Fitting an antibody to a basic surface of rRNA small subunit methyltransferase H

A lone tryptophan sits among lysines and arginines on a patch of helices and loops in rRNA small subunit methyltransferase H from Enterobacteriaceae. This patch is the target of an antibody Fv with a heavy chain (HC) and a light chain (LC). All structures and binding effects described here come from computation, not measurement.

Target: MRDGPLDMRMDPTRGQSAAEWLQTAEEDDIAWVIKTFGEERFGKRIARAIVERNRIQPMTRTKELAEVIAAAMPVKDKHKHPATRTFQAVRIWVTVNWRR

Starting antibody: VH: QVQLVQSGAELKKPGASVKLSCKASGYTFRSYDISWVKQATGQGLEWIGEIDPESDTTYYNEKFKGRATLTADKSTSTAYMELRSLRSEDSAVYFCARSDDEIHMDIWGTGTTVTVSS VL: DIQMTQSPSSLSASVGDRVTITCKASDHIDKLLAWYQQKPGQAPRLLISGASTLQTGVPSRFSGSGTGKDYTLTISSLQPEDFATYYCQQYTPDSDTFGGGTKVEIK

Predicted starting complex, target first:
Amino acid sequence: MRDGPLDMRMDPTRGQSAAEWLQTAEEDDIAWVIKTFGEERFGKRIARAIVERNRIQPMTRTKELAEVIAAAMPVKDKHKHPATRTFQAVRIWVTVNWRR
Amino acid sequence: QVQLVQSGAELKKPGASVKLSCKASGYTFRSYDISWVKQATGQGLEWIGEIDPESDTTYYNEKFKGRATLTADKSTSTAYMELRSLRSEDSAVYFCARSDDEIHMDIWGTGTTVTVSS
Amino acid sequence: DIQMTQSPSSLSASVGDRVTITCKASDHIDKLLAWYQQKPGQAPRLLISGASTLQTGVPSRFSGSGTGKDYTLTISSLQPEDFATYYCQQYTPDSDTFGGGTKVEIK
Repeated sequence: MRDGPLDMRMDPTRGQSAAEWLQTAEEDDIAWVIKTFGEERFGKRIARAIVERNRIQPMTRTKELAEVIAAAMPVKDKHKHPATRTFQAVRIWVTVNWRR
Repeated sequence: QVQLVQSGAELKKPGASVKLSCKASGYTFRSYDISWVKQATGQGLEWIGEIDPESDTTYYNEKFKGRATLTADKSTSTAYMELRSLRSEDSAVYFCARSDDEIHMDIWGTGTTVTVSS
Repeated sequence: DIQMTQSPSSLSASVGDRVTITCKASDHIDKLLAWYQQKPGQAPRLLISGASTLQTGVPSRFSGSGTGKDYTLTISSLQPEDFATYYCQQYTPDSDTFGGGTKVEIK
């Protein structure tokens, strides 16, 4: 996974970026998005880790988010990065909110 | 107090279906997953699957995929497991249990006995 | 699927004995392991989650340890009420798998 701005919007001039959404959303909403759109069984554990990390120092880079997710996932899928499902979920969610 | 109250015993013929219920009380139903576990008489425990009532996402043991369907009704705080195409090997006690990805199966229902006989 | 090999399948012990039950996973489960106690006619009871975290209300004579693939449940001083069958369970993201159980009988 390549480092870059934590944005994920199709149009960065509209809606909330991924960073903005993750910093302001309730933990339960983040978990719901991860489980619903990422099909990630441990979505609640990941959401808790994201909220805690953002409370200490807000994340602005994709590599920062990837590291938080990997640390929250004690057992790794051998075939993909542990953050992949969460990134897919957040990208879907940011895309849906953009069209609003 | 936290509890899971399961539906009563079922007697079924091979080929039929059964739908078991698990009513939660004493906690916020949508905040926890519900897992289902099978125990045949005198046997060990076998995981069937789980459902997150908030997102309606489900995970199944491959052995039960295609025959088991897990659902949840947030308005009644009740989880359901439907098992189709019953066989004699499906005779067992079926438990529901509350789960989350930190604390797994911390509260269990009392179990529902299903008997499948010709 | 990750298989859980639990041993022994049964044991007999006296009140006051130290009892050790082991579970070996076929792959690394990184402490995503629980221990349950089940008495006849009852639902299982969670004793330990996360390999070593004792559940509230469980006596301190119960302890869990382990990492990687190898895990143990220890009862430091067996009591008469500890007659039961004990199960381990891995709950990694892909699936849940229980060990075959260990029946503990009091001499």

Numbering is sequential along each chain, and residues without an HC or LC label belong to the target. Each design is compared with the parent sequence, the best found up to that point.

The first design has tyrosine in place of HC Glu102, and its predicted binding is about level with that of the parent sequence. Salt bridges to Arg45 and Arg48 give way to packing against the same arginines, so an aromatic ring seems a fair substitute for the charge. The mutation is not kept.

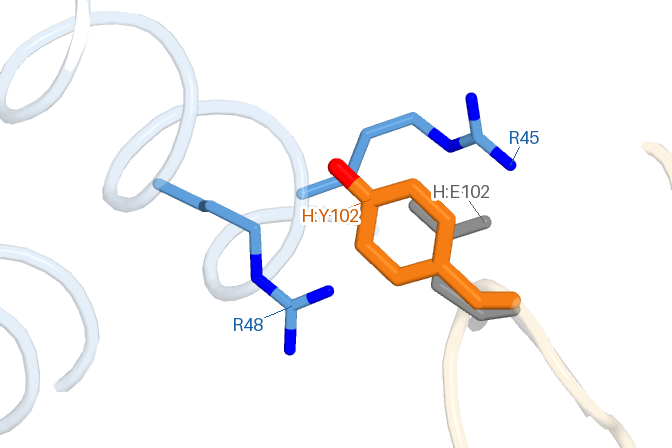
Tyrosine in place of HC Glu102 near Arg45 and Arg48, with the old side chain gray, the new one orange and target residues blue. Only one of the repeated predictions is pictured each time, with dashes for its possible hydrogen bonds; the text counts only contacts that most of the models share.

With serine in place of HC Thr57, the antibody is expected to bind neither more nor less strongly. Threonine only grazes Lys35 and Thr36, whereas serine hydrogen-bonds to the Lys35 backbone. The new bond brings no evident gain, and threonine stays.

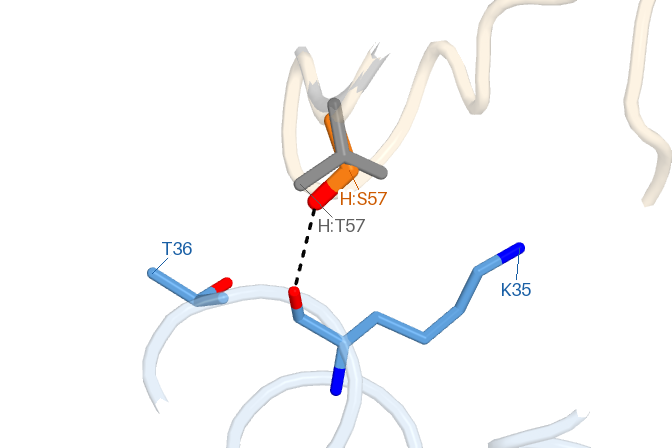
Serine in place of HC Thr57, near Lys35 and Thr36.

After lysine is put in place of HC Tyr59, predicted binding falls sharply. Tyrosine lies against Arg41 and hydrogen-bonds to the backbone of Glu39 and Arg41, but the variant cannot be positioned reliably. Losing the ring and adding a positive charge beside an arginine may both contribute.

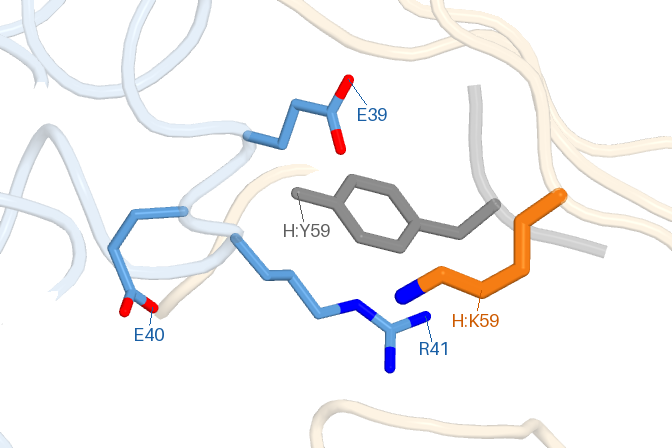
Lysine in place of HC Tyr59, near Glu39, Glu40 and Arg41.

A design with leucine in place of HC Glu54 is predicted to bind more tightly and becomes the parent sequence. Glutamate touches Trp32 and makes a backbone hydrogen bond with it; leucine nestles among Asp28, Ala31, Trp32 and Lys44. HC Arg30 also gains a salt bridge to Asp28 and a backbone hydrogen bond to Lys44. A nonpolar side chain probably suits the tryptophan and alanine, and it removes a negative charge near Asp28.

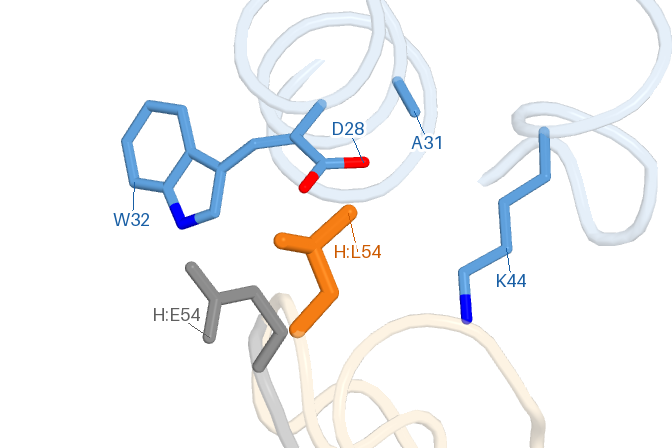
Leucine in place of HC Glu54, among Asp28, Ala31, Trp32 and Lys44.

Threonines in place of HC Ser31 and HC Ser55, with asparagine in place of HC Asp101, put computed binding below that of the parent sequence. HC Thr31 loses serine's backbone hydrogen bond to Lys44, and HC Asn101 loses aspartate's bond to the Lys44 backbone, although HC Thr55 adds Lys35 to its Trp32 contact. A looser hold on Lys44 is a plausible cause, but no one mutation can be blamed.

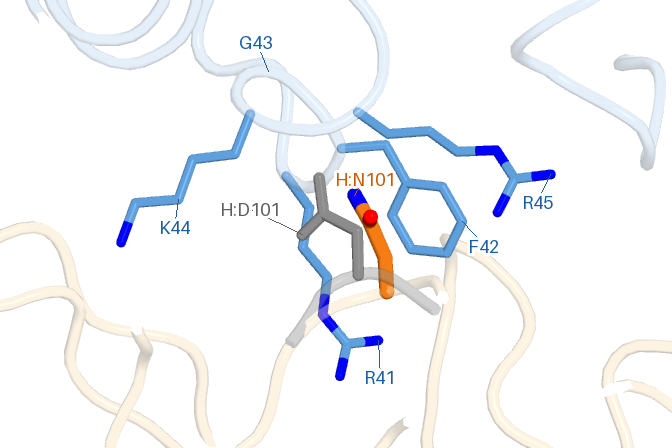
Asparagine in place of HC Asp101, near Phe42, Lys44 and Arg45.

The next design combines asparagine in place of HC Asp52 with tryptophan in place of HC Ser55, and is modelled as a far weaker binder, with no dependable placement. In the parent sequence, the aspartate pairs with both Lys35 and Lys44, and the serine touches Trp32. Lost charge, added bulk or both could be responsible.

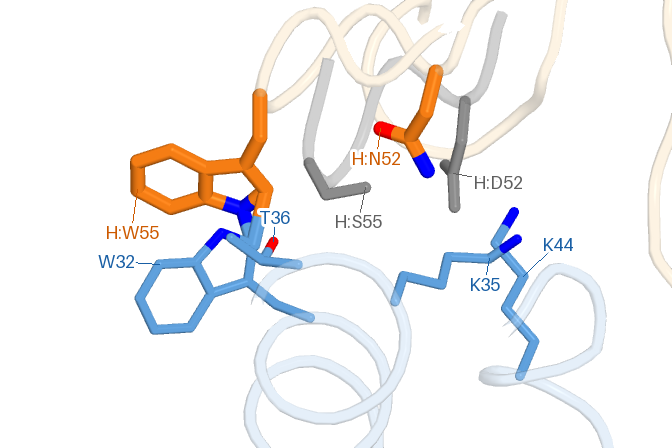
Asparagine in place of HC Asp52 and tryptophan in place of HC Ser55, near Trp32, Lys35 and Lys44.

With histidine in place of HC Tyr32 and proline in place of HC Asp101, predicted binding is essentially unchanged. Histidine, like tyrosine, merely brushes Lys44. Proline still rests on Arg45 but gives up the Phe42 contact and the bonds to the Lys44 and Arg45 backbone, which suggests that these are dispensable. Neither mutation is kept.

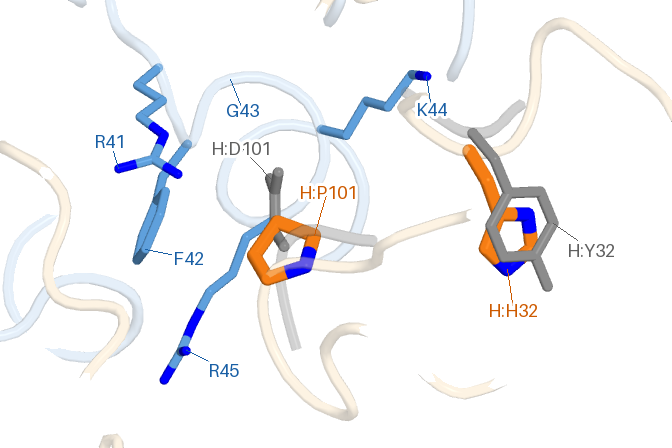
Histidine in place of HC Tyr32 and proline in place of HC Asp101, near Phe42, Lys44 and Arg45.

A variant with glutamine in place of HC Leu54 and tryptophan in place of HC Asp101 is expected to bind less tightly. Tryptophan trades aspartate's hydrogen bonds for broad packing over Phe42, Lys44, Arg45 and Arg48. Glutamine, however, scarcely reaches Asp28 and Trp32, and HC Arg30 loses its bonds to Asp28 and Lys44. Undoing the leucine's contacts may explain the decline, though the two effects are not separated.

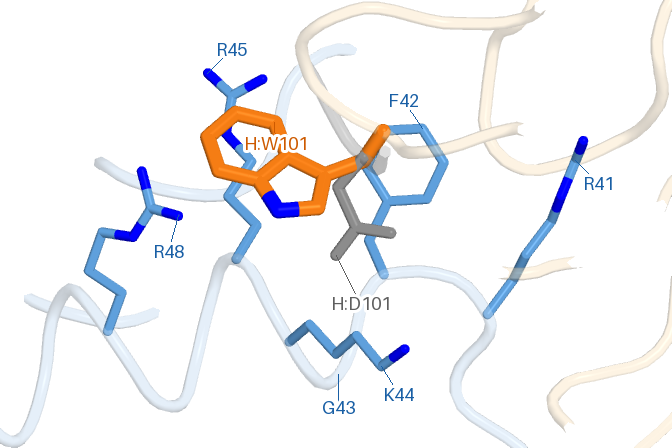
Tryptophan in place of HC Asp101, near Phe42, Lys44, Arg45 and Arg48.

Glutamate in place of HC Asp52 puts predicted binding far below that of the parent sequence, and the binding mode becomes uncertain. The charge is the same and the side chain only one methylene longer. The salt bridges to Lys35 and Lys44 therefore seem to depend on aspartate's short reach.

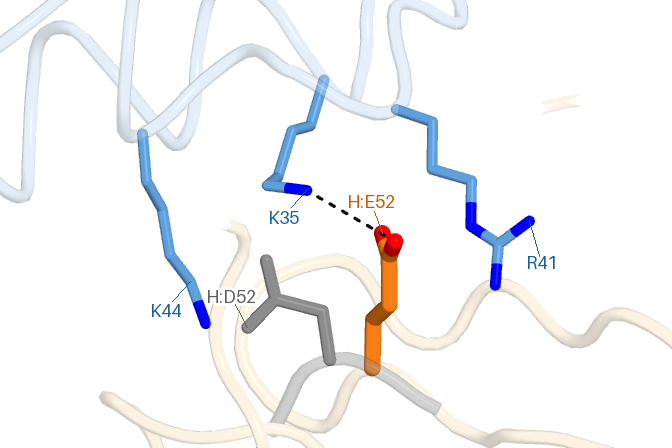
Glutamate in place of HC Asp52, near Lys35, Arg41 and Lys44.

Glutamine in place of HC Asp52, together with lysine in place of HC Tyr59, gives a much weaker binder in the model, again without a trustworthy orientation. The design removes both the charge that pairs with Lys35 and Lys44 and the ring beside Arg41. Since the lysine alone is very damaging, little can be inferred about glutamine.

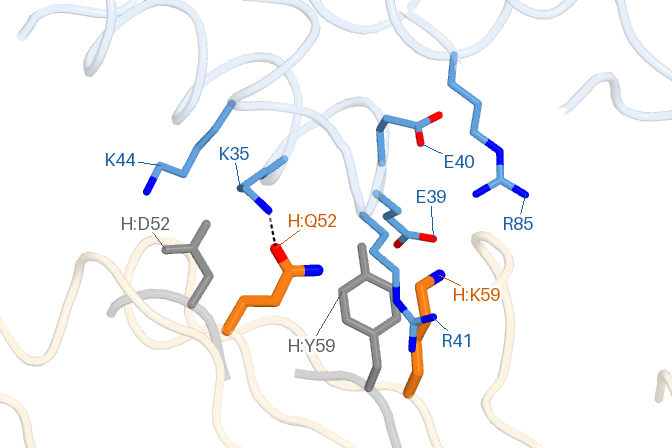
Glutamine in place of HC Asp52 and lysine in place of HC Tyr59, near Lys35, Arg41 and Lys44.

Tyrosine in place of HC Glu102, now alongside HC Leu54, leaves expected binding about the same. Here glutamate touches Arg45 and forms a salt bridge with Arg48, while tyrosine leans on both. The two chemistries again appear interchangeable, and glutamate remains.

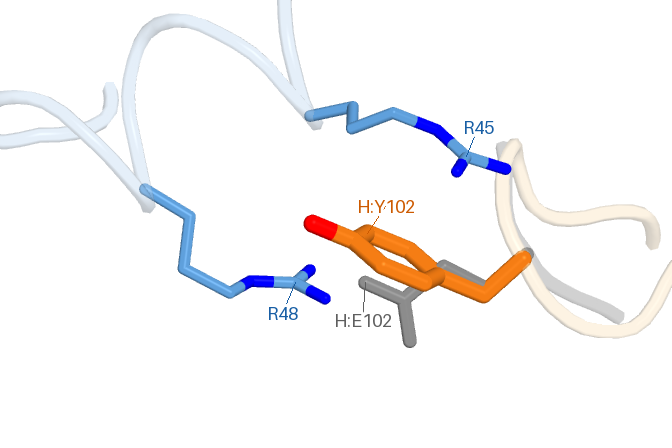
Tyrosine in place of HC Glu102, beside Arg45 and Arg48.

A design with glutamate in place of HC Leu54 and serine in place of HC Ile103 is predicted to bind far less tightly, and has no convincing placement. It gives up leucine's packing around Trp32, yet the starting antibody is accommodated with that same glutamate. The serine may therefore contribute, although HC Ile103 has no steady target contact that would explain this.

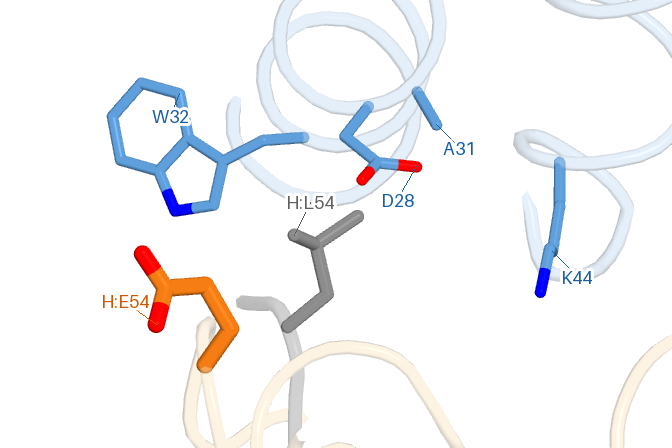
Glutamate in place of HC Leu54, near Asp28, Ala31, Trp32 and Lys44.

Glutamate in place of HC Asp101 raises computed binding above that of the parent sequence and is carried forward. It keeps the Phe42 contact and the bonds to the Lys44 and Arg45 backbone, packs against Lys44 instead of Arg45, and adds a salt bridge to Lys35. The extra methylene that is so costly at HC position 52 apparently supplies useful reach here.

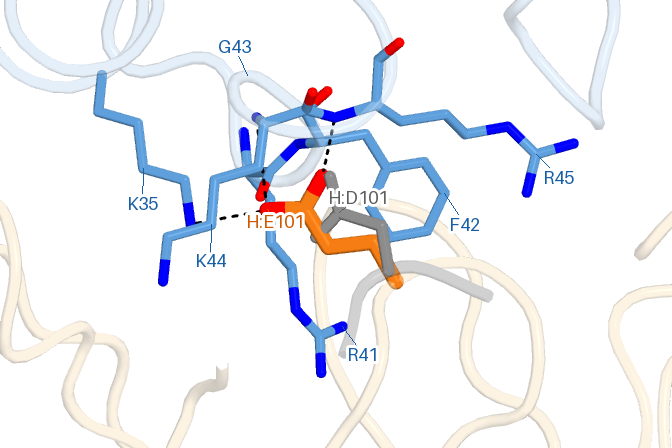
Glutamate in place of HC Asp101, near Lys35, Phe42, Lys44 and Arg45.

The variant with leucine in place of HC Glu101 and arginine in place of LC Ile29 is predicted to be a stronger binder, and becomes the parent sequence. Leucine drops glutamate's polar bonds and lies along Lys44, Arg45 and Arg48, while HC Glu102 takes over the salt bridge to Lys35. LC Arg29 presses on Val75, which isoleucine hardly reaches. The long carbon chains of basic residues can offer a nonpolar surface, but either mutation could account for the gain.

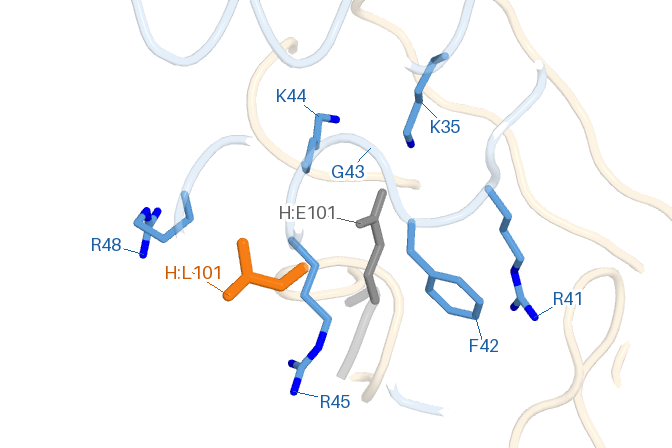
Leucine in place of HC Glu101, near Lys35, Lys44, Arg45 and Arg48.

With leucine in place of HC Ile103, alanine in place of LC Leu32 and tryptophan in place of LC Tyr91, predicted binding improves, and all three are kept. HC Ile103, by now touching Phe42, Arg45 and Pro74, yields to a leucine against Arg41 and Phe42. LC position 32 shifts from Pro74 to Val75, and LC Trp91 packs on Val75, which tyrosine only skims. HC Glu102 switches its salt bridge from Lys35 to Arg45. The smaller alanine may make room for the larger ring, but the credit belongs to the set.

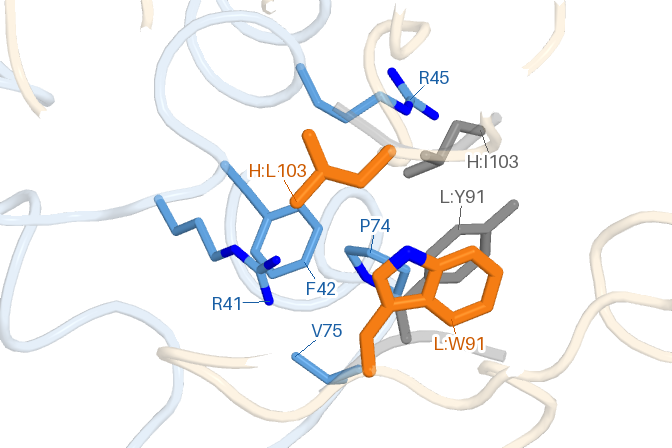
Leucine in place of HC Ile103 and tryptophan in place of LC Tyr91, near Arg41, Phe42 and Val75.

A design with tyrosine in place of HC Arg30 is expected to bind about as tightly as the parent sequence. The backbone hydrogen bond to Lys44 survives, the salt bridge to Asp28 is lost, and LC Asp27 gains one with Lys78. The Asp28 pairing thus seems replaceable, though arginine is retained.

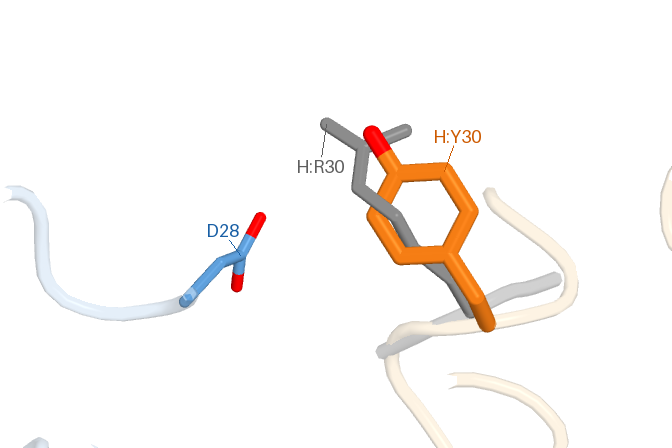
Tyrosine in place of HC Arg30, near Asp28.

The best design overall carries HC Leu54, HC Leu101, HC Leu103, LC Arg29, LC Ala32 and LC Trp91. It is predicted to bind far better than the starting antibody, with a confidently modelled interface.

Final antibody: VH: QVQLVQSGAELKKPGASVKLSCKASGYTFRSYDISWVKQATGQGLEWIGEIDPLSDTTYYNEKFKGRATLTADKSTSTAYMELRSLRSEDSAVYFCARSDLELHMDIWGTGTTVTVSS VL: DIQMTQSPSSLSASVGDRVTITCKASDHRDKALAWYQQKPGQAPRLLISGASTLQTGVPSRFSGSGTGKDYTLTISSLQPEDFATYYCQQWTPDSDTFGGGTKVEIK

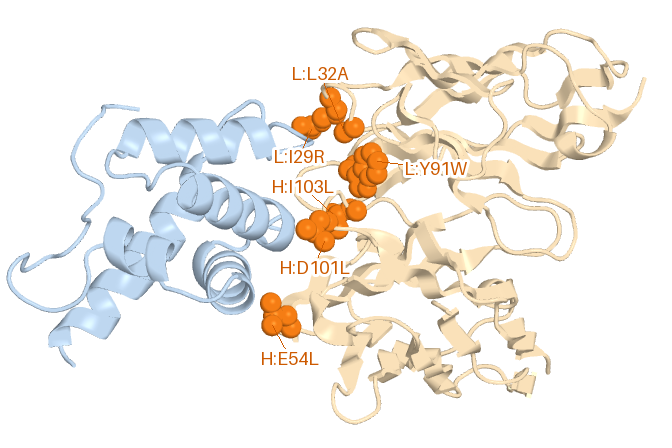
The whole final complex, with the target pale blue, the antibody pale orange and side chains that differ from the start as orange spheres.

For this target, the predictions favor a core of charge pairs bordered by nonpolar packing. Lys35 and Lys44 are met by HC Asp33 and the short carboxylate of HC Asp52, and Arg41 by HC Glu50, LC Asp96 and the ring of HC Tyr59. Leucine suits HC position 54, beside Ala31 and Trp32. The favored combinations also put leucines at HC positions 101 and 103, against the basic helix and Phe42, and LC Ala32 and LC Trp91 against Val75. HC positions 30, 57 and 102 tolerate the alternatives tried. The changes to avoid are lengthening HC Asp52, putting lysine at HC position 59 and, on less direct evidence, neutralizing HC Asp52 or making HC positions 54 and 103 polar.